# Mutating an antibody against ribosomal protein bS6m

The surface this antibody covers is a helix and the strands beside it, where nonpolar side chains sit among charged ones. It belongs to small ribosomal subunit protein bS6m from the lemur Propithecus coquereli.

Target: MPRYELALILKAMQRPETAAALKRTIEALMDRGAVVRALENLGERALPYKMSVHSQRHSRGGYFLVDFYAPTTAVESMMEHLSRDIDVIRPNIIKHPLTQEVKECEGIVPVPLEEKLYSTKKKKK

Starting antibody variable domains: VH: QVQLQQSGTELKKPGASVKISCKATGYPYASGLIEWIKQRPGHGLEWIGEIDQEFGDTNYNENFKGKATFTANTSSNTVYMQLSSLTSEDSAVYYCARENFFIGFEYWGQGTLVTVSA VL: DIVMTQSQKFMSTSVGDRVSVTCKASQNIDEFLAWYQEKPGQSPKTLIYSADKRYSGVPDRFTGSASGTDFTLTITNVQSEDLAEYFCQQYYGSPYTFGGGTKLEIK

Predicted complex (target, then binder):
């Protein structure tokens, strides 16, 4: 199964509501055959611009990364699911920047958060 | 395996400053939140604040604003805490820890002893 | 700020006993409560997260529980290596806060 990274901006909420949104996101991934490797909390911060989603304007959001394996067919379905979640300001799924075992002499250059959140999906060939 | 390696023991005079490092290893690139915690002898633990390793965003406990300053060097997977205008009340062991949203402070550094005496 | 209170500063027990360390939050923190173990000369280590979940590698003799804002770490069949200081910590909201600690002595 290919390895992906979900970059996720959630509404600024109290911890229980954020936890609930994260849990249902992970469950939705697993329901689509994903194996979740890790969840990274990047913290709450100001958005680069005010965003209006689901009839609300937001100036802040909670930033998260989810590292997972999934069938290629699951990605579009998962993006559609996330687009309907009222607590999700912005989802984006990309192929994970580290898709192979890293050798000591090569290293991996970190992908900027902006690229993770705003990159364009590539059509699978 | 994730590990946090802190810089060594510091002995300082009142009025000086000190900079403590915390280097993360055991994964291919730095991401996530690093927490800083103070432990004075005979006292409990006190949260100082946090820094995002990759992007440098910070959040400070109000009690430490003006005392502590966090910075990050993403290329070396290292974060720093600087303590300014040291007094004897700053004598403590300082920990860094890696945060996990569901677990709390999942991994802890070995601690850095700072002693402030005349 | 959320105040975490560990009213028992010291506890003494014997190998094989059952002991409970208590922690009270000044407000609702849901399940966002961790327990840490600090052995002499070592840094803190995670024992319990989400109030009642054991961290990876933690023996099952360590159990967390909660009732409202009252949290308990229970150690059954106490072993000599359990000599440590135990801290609760809320991670519900900033600023994150810790209990004052409970030192467990083995007779």

All structures and binding effects here are computed, not measured, and may be mistaken. Each variant is built on and compared with the baseline, the best design so far. Numbering runs sequentially along each chain rather than following an antibody scheme.

## Heavy Pro28 to Leu, light Tyr91 to Gln

Heavy Pro28 rests on target Leu98, while light Tyr91 lies against target Arg15 and makes a backbone hydrogen bond with it. The variant with Leu and Gln here is predicted to lose much of its affinity. No reliable pose emerges, and either mutation could be responsible.

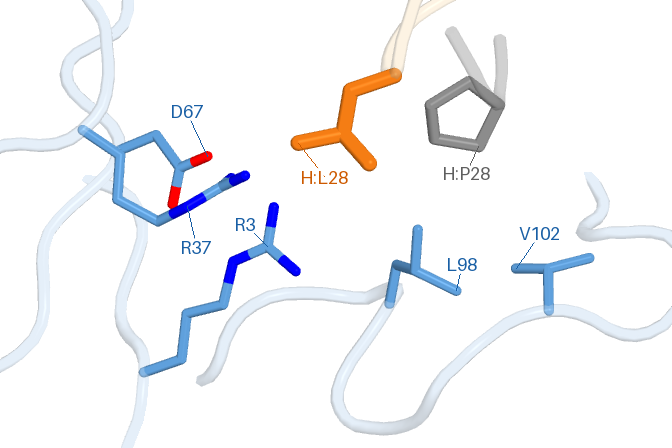
Heavy Pro28 to Leu, overlaid on the baseline pose near target Leu98, with the old side chain gray, the new one orange and target residues blue. Here and below, any dashes link polar atoms that lie close in one sampled model; some don't hold up in repeat predictions, and the text doesn't count them.

## Heavy Ser31 to Gly

Heavy Ser31, in CDR-H1, only grazes target Glu40 and Leu42. With Gly, the antibody is expected to bind far more loosely. The complex cannot be modelled convincingly. Such light contact hardly explains this, but glycine's flexibility may unsettle the loop.

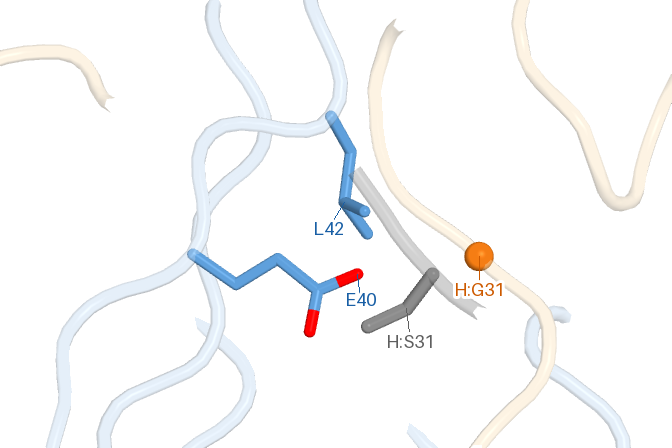
Heavy Ser31 to Gly beside target Glu40 and Leu42.

## Light Tyr92 to Leu

Light Tyr92 sits against Pro16 of the target helix. Our model suggests that Leu hinders recognition. It keeps that contact and adds a backbone hydrogen bond with target Arg15, and the heavy chain gains contacts too, so the decline has no evident cause.

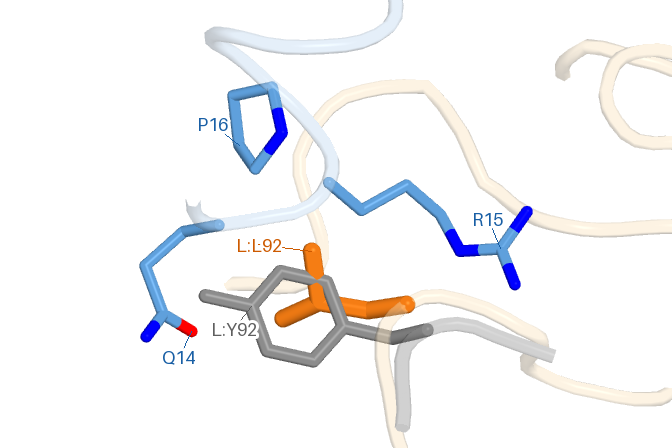
Light Tyr92 to Leu near target Gln14, Arg15 and Pro16.

## Heavy Phe102 to Arg

Heavy Phe102, in CDR-H3, nestles among target Ala19, Leu22, Lys23 and Leu39. The call for Arg is that predicted binding is sharply down. The pose becomes uncertain, probably because a positive charge fits poorly on a greasy patch bordered by lysine.

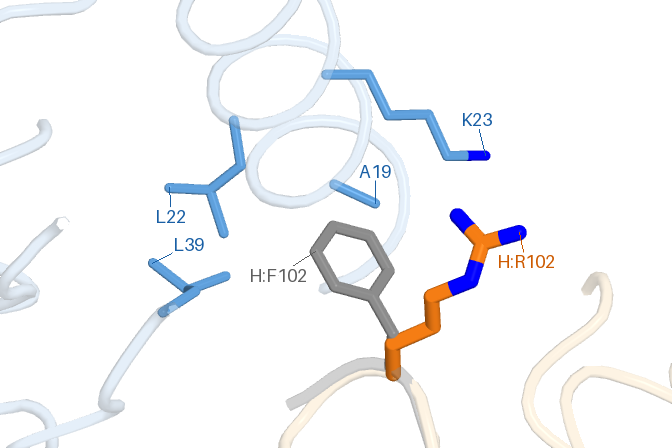
Heavy Phe102 to Arg, overlaid on the baseline pose by target Ala19, Leu22, Lys23 and Leu39.

## Light Asp30 to Tyr

Light Asp30, in CDR-L1, touches target Pro16. With Tyr, predicted binding improves, and this becomes the baseline. The tyrosine also meets Pro16, and an aromatic ring likely suits proline's nonpolar face better than a carboxylate does. Elsewhere, heavy Glu54 gains a hydrogen bond to the backbone of target Leu113.

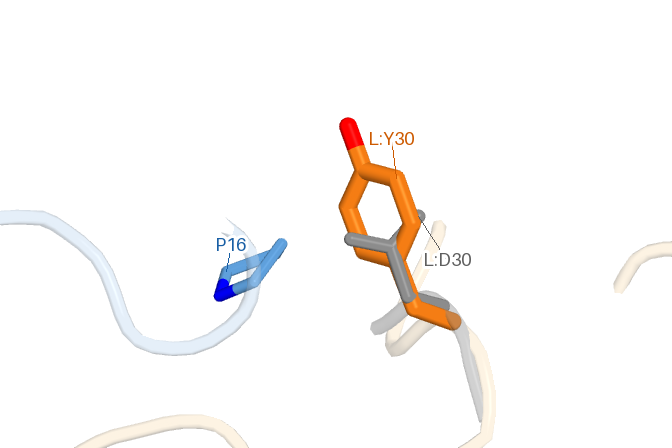
Light Asp30 to Tyr against target Pro16.

## Heavy Ser31 to Gly, light Gly93 to Ser

In this baseline, heavy Ser31 hydrogen-bonds to target Glu40, while light Gly93 has no consistent partner. The double variant is predicted to lose affinity. Gly31 cannot make that bond, and Ser93 stays uninvolved. Heavy Tyr29 reaches Glu40, but heavy Pro28 and Glu54 lose their holds. Given its earlier solo result, Gly31 is the likelier cause.

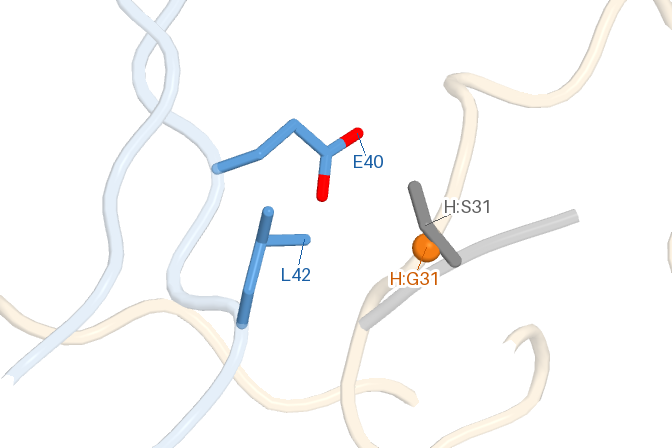
Heavy Ser31 to Gly near target Glu40 and Leu42.

## Light Lys53 to Thr

Light Lys53, in CDR-L2, makes no lasting contact with the target. With Thr, the antibody is expected to bind much like the baseline, which stays in place. Thr53 is equally detached, which probably explains the tolerance.

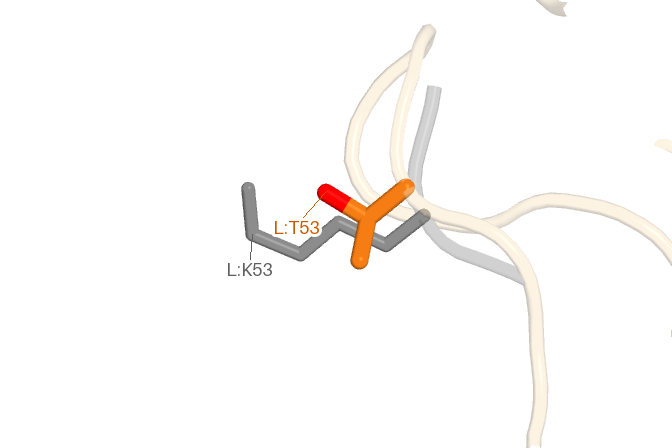
Light Lys53 to Thr, with no target residue close enough to draw.

## Heavy Leu33 to Tyr

Heavy Leu33 lies against Gly43 in a target strand. Our model suggests that Tyr severely hinders recognition. It finds no dependable pose. Packing against glycine means approaching the backbone closely, so there may be no room for a long, rigid ring.

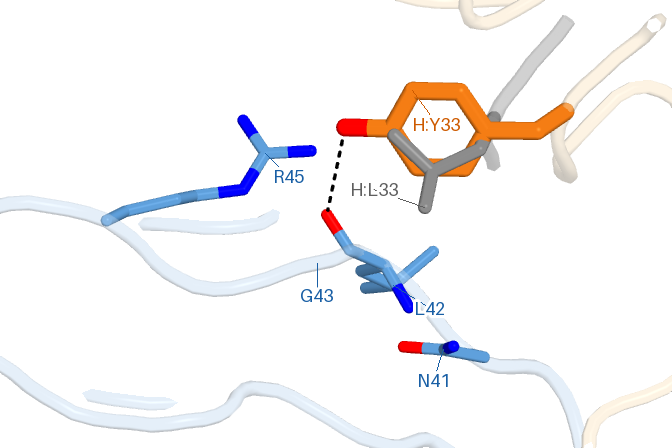
Heavy Leu33 to Tyr near target Asn41, Leu42, Gly43 and Arg45.

## Heavy Tyr29 to Phe, heavy Ser31 to Gly

Heavy Tyr29 and Ser31 hydrogen-bond to target Glu5 and Glu40, respectively. For Phe and Gly together, the forecast is that binding is down. Phe29 drifts out of contact, Gly31 only brushes Glu40, and heavy Pro28 and Glu54 again let go. Removing hydroxyls that face acidic residues plausibly hurts, though Gly31 alone might account for the loss.

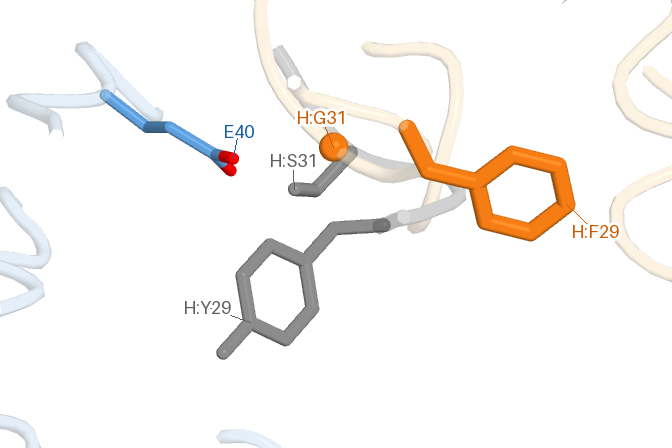
Heavy Tyr29 to Phe and Ser31 to Gly near target Glu40, with the old binder overlaid on the new pose.

## Heavy Phe101 to Tyr

Heavy Phe101 lodges between helix and strands, touching target Arg15, Thr18, Ala19, Leu22, Asn41 and Phe64, with a backbone hydrogen bond to Arg15. With Tyr, predicted binding deteriorates greatly. All those contacts survive, although heavy Pro28 leaves target Leu98. The contacts say little about why, but burying a hydroxyl in a snug pocket may be costly.

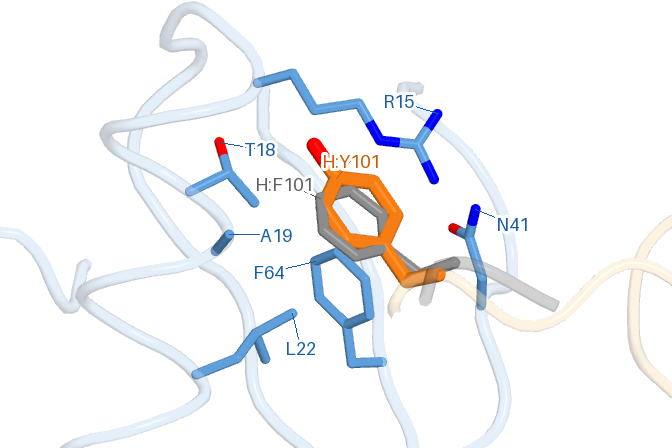
Heavy Phe101 to Tyr among target Arg15, Thr18, Ala19, Leu22, Asn41 and Phe64.

## Heavy Phe101 to Ser

The same heavy Phe101, seated against target Leu22 and Phe64, now becomes a small polar residue. The Ser variant is predicted to lose a great deal of affinity. It has no trustworthy pose. Together with the tyrosine result, this suggests a pocket that needs filling with something wholly nonpolar.

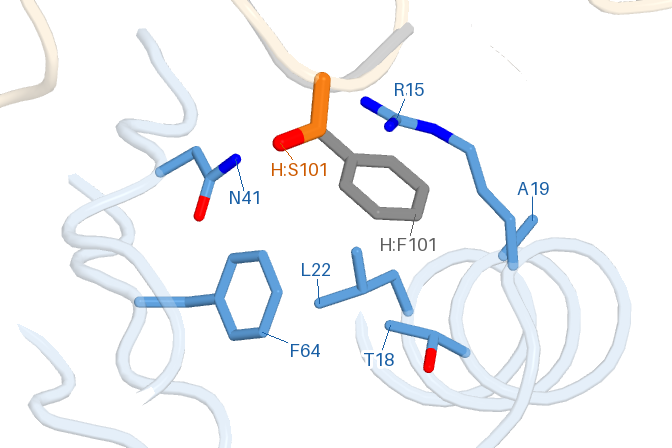
Heavy Phe101 to Ser, overlaid on the baseline pose near target Arg15, Leu22 and Phe64.

## Heavy Phe55 to Gln

Heavy Phe55, in CDR-H2, leans on target Arg45 and Leu113. With Gln, the antibody should bind about as tightly as the baseline, by our prediction, and Phe stays. Gln55 keeps Leu113 but loses Arg45, while heavy Tyr29 gains target His96 and heavy Pro28 loses target Leu98. The ring seems dispensable in this baseline.

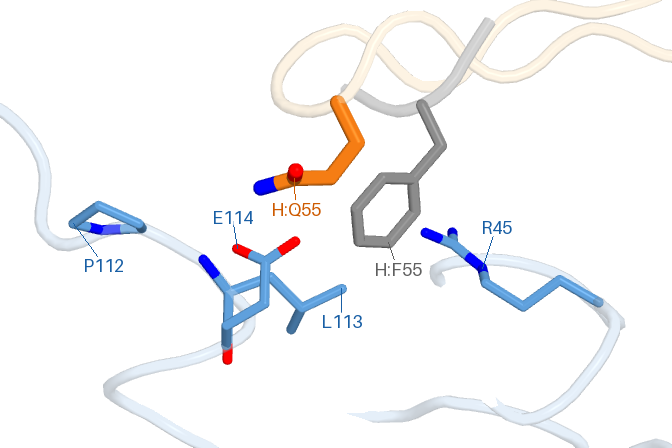
Heavy Phe55 to Gln near target Arg45 and Leu113.

## Light Tyr30 to Arg, light Phe32 to Ser

Both light-chain rings cover target Pro16, and Phe32 also reaches target Arg15 and Ala19. Our model suggests that Arg and Ser together badly impair recognition. No credible complex results. Stripping this aromatic cover and adding positive charge near Arg15 could both contribute, but their effects cannot be separated.

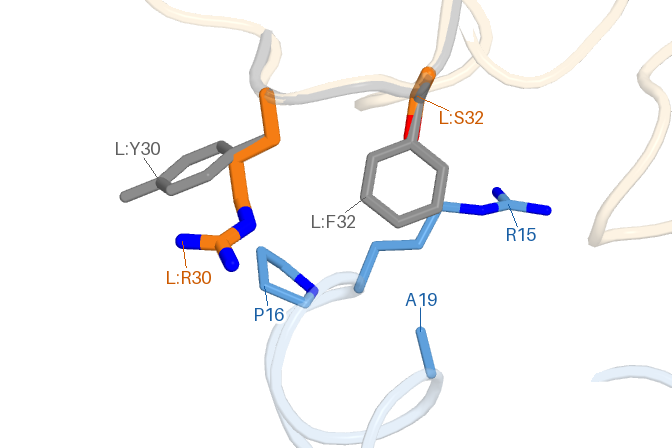
Light Tyr30 to Arg and Phe32 to Ser, overlaid on the baseline pose by target Arg15, Pro16 and Ala19.

## Heavy Ala30 to Lys, heavy Asp52 to Ser

Heavy Ala30 has no regular target contact, while heavy Asp52 forms a salt bridge with target Arg45. The call for Lys plus Ser is that predicted binding is up, and both enter the baseline.

Lys30 remains unengaged, and Ser52 hydrogen-bonds to the backbone of target Leu42. Heavy Phe55 spreads onto target Leu42, Tyr63 and Leu117, while heavy Glu54 loses its backbone bond. The smaller serine may let CDR-H2 settle closer, though neither mutation is tested alone.

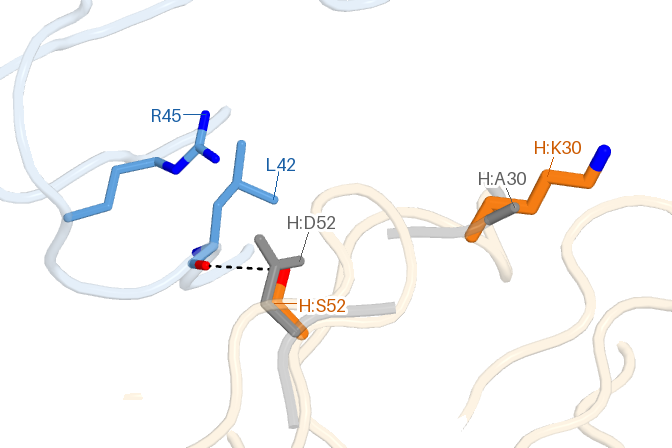
Heavy Asp52 to Ser and Ala30 to Lys, with target Leu42 and Arg45.

## Heavy Tyr27 to Ala, light Tyr92 to Glu

Heavy Tyr27 has no persistent partner, whereas light Tyr92 rests on target Arg15 and Pro16. With Ala and Glu, predicted binding holds steady, and neither is kept. Ala27 stays clear, and Glu92 only skims those residues. Its charge near Arg15 may offset the lost packing, or the two mutations may cancel.

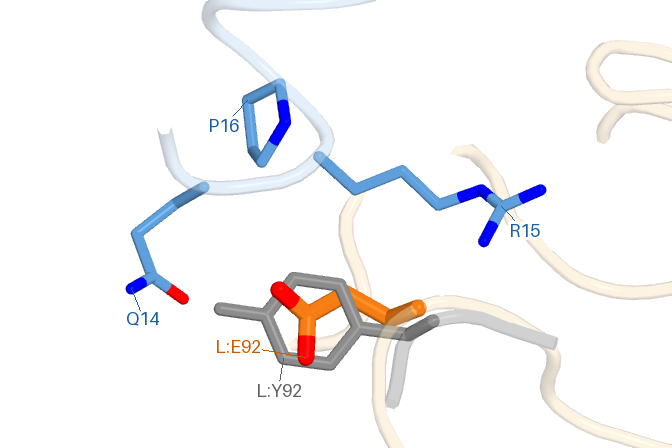
Light Tyr92 to Glu near target Gln14, Arg15 and Pro16.

## Heavy Phe55 to Tyr

Heavy Phe55 now contacts target Leu42, Arg45, Tyr63, Leu113 and Leu117. The Tyr variant is predicted to keep the baseline's affinity, so Phe remains. Tyr55 retains every partner except Leu117. Since Gln was also tolerated, this site is probably open enough to accept polar groups.

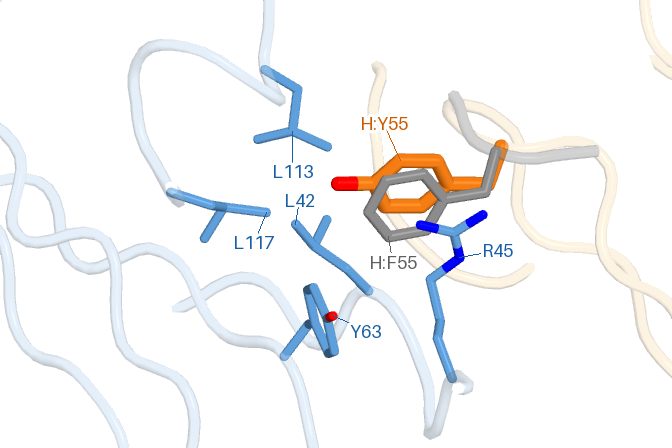
Heavy Phe55 to Tyr among target Leu42, Arg45, Tyr63, Leu113 and Leu117.

## Heavy Glu54 to Lys

Heavy Glu54 lies against target Leu113. With Lys, the antibody is expected to bind more tightly, and the mutation is kept. Lys54 rests on target Leu42 instead, probably through its hydrocarbon stalk. Heavy Tyr27 gains a hydrogen bond to target Glu40, and heavy Tyr29 touches target Ala38 and bonds to target Asp67, so some benefit may come from CDR-H1 reseating.

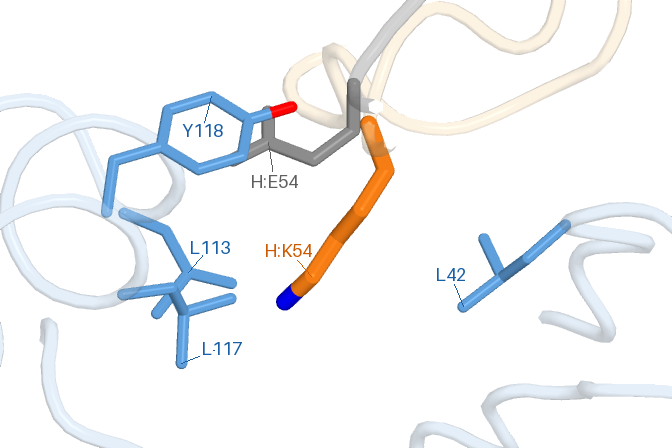
Heavy Glu54 to Lys near target Leu42, Leu113, Leu117 and Tyr118.

## The resulting design

The best design carries light Asp30 to Tyr with heavy Ala30 to Lys, Asp52 to Ser and Glu54 to Lys. It is predicted to bind far better than the start, with a confidently modelled interface.

Final sequence: VH: QVQLQQSGTELKKPGASVKISCKATGYPYKSGLIEWIKQRPGHGLEWIGEISQKFGDTNYNENFKGKATFTANTSSNTVYMQLSSLTSEDSAVYYCARENFFIGFEYWGQGTLVTVSA VL: DIVMTQSQKFMSTSVGDRVSVTCKASQNIYEFLAWYQEKPGQSPKTLIYSADKRYSGVPDRFTGSASGTDFTLTITNVQSEDLAEYFCQQYYGSPYTFGGGTKLEIK

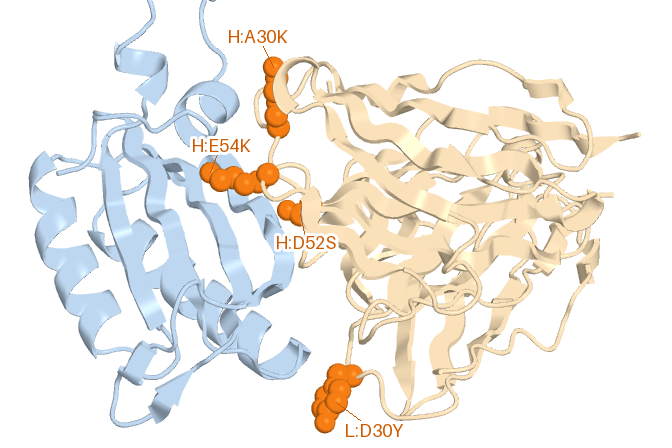
The whole final complex, with the target pale blue, the binder pale orange and side chains that differ from the start as orange spheres.

## What this target wants

The predictions favor a nonpolar core, with heavy Phe101 between target Leu22 and Phe64 and heavy Phe102 on target Ala19 and Leu39. They also favor aromatic cover for target Pro16 from light Tyr30 and Phe32, and a modestly sized heavy Leu33 against target Gly43.

Polar partners surround this core. Target Arg15 engages heavy Glu99 and light Tyr91 and Tyr96, target Glu40 pairs with heavy Arg98, and target Arg45 with heavy Asp57. Around target Leu42, the models prefer heavy Lys54 and a small hydrogen-bonding Ser52, the latter tested only alongside heavy Lys30. Heavy position 55 and light position 53 look forgiving.

The predictions argue against hydroxyls at heavy 101, positive charge at heavy 102, a bulky ring at heavy 33, glycine at heavy 31 and leucine at light 92.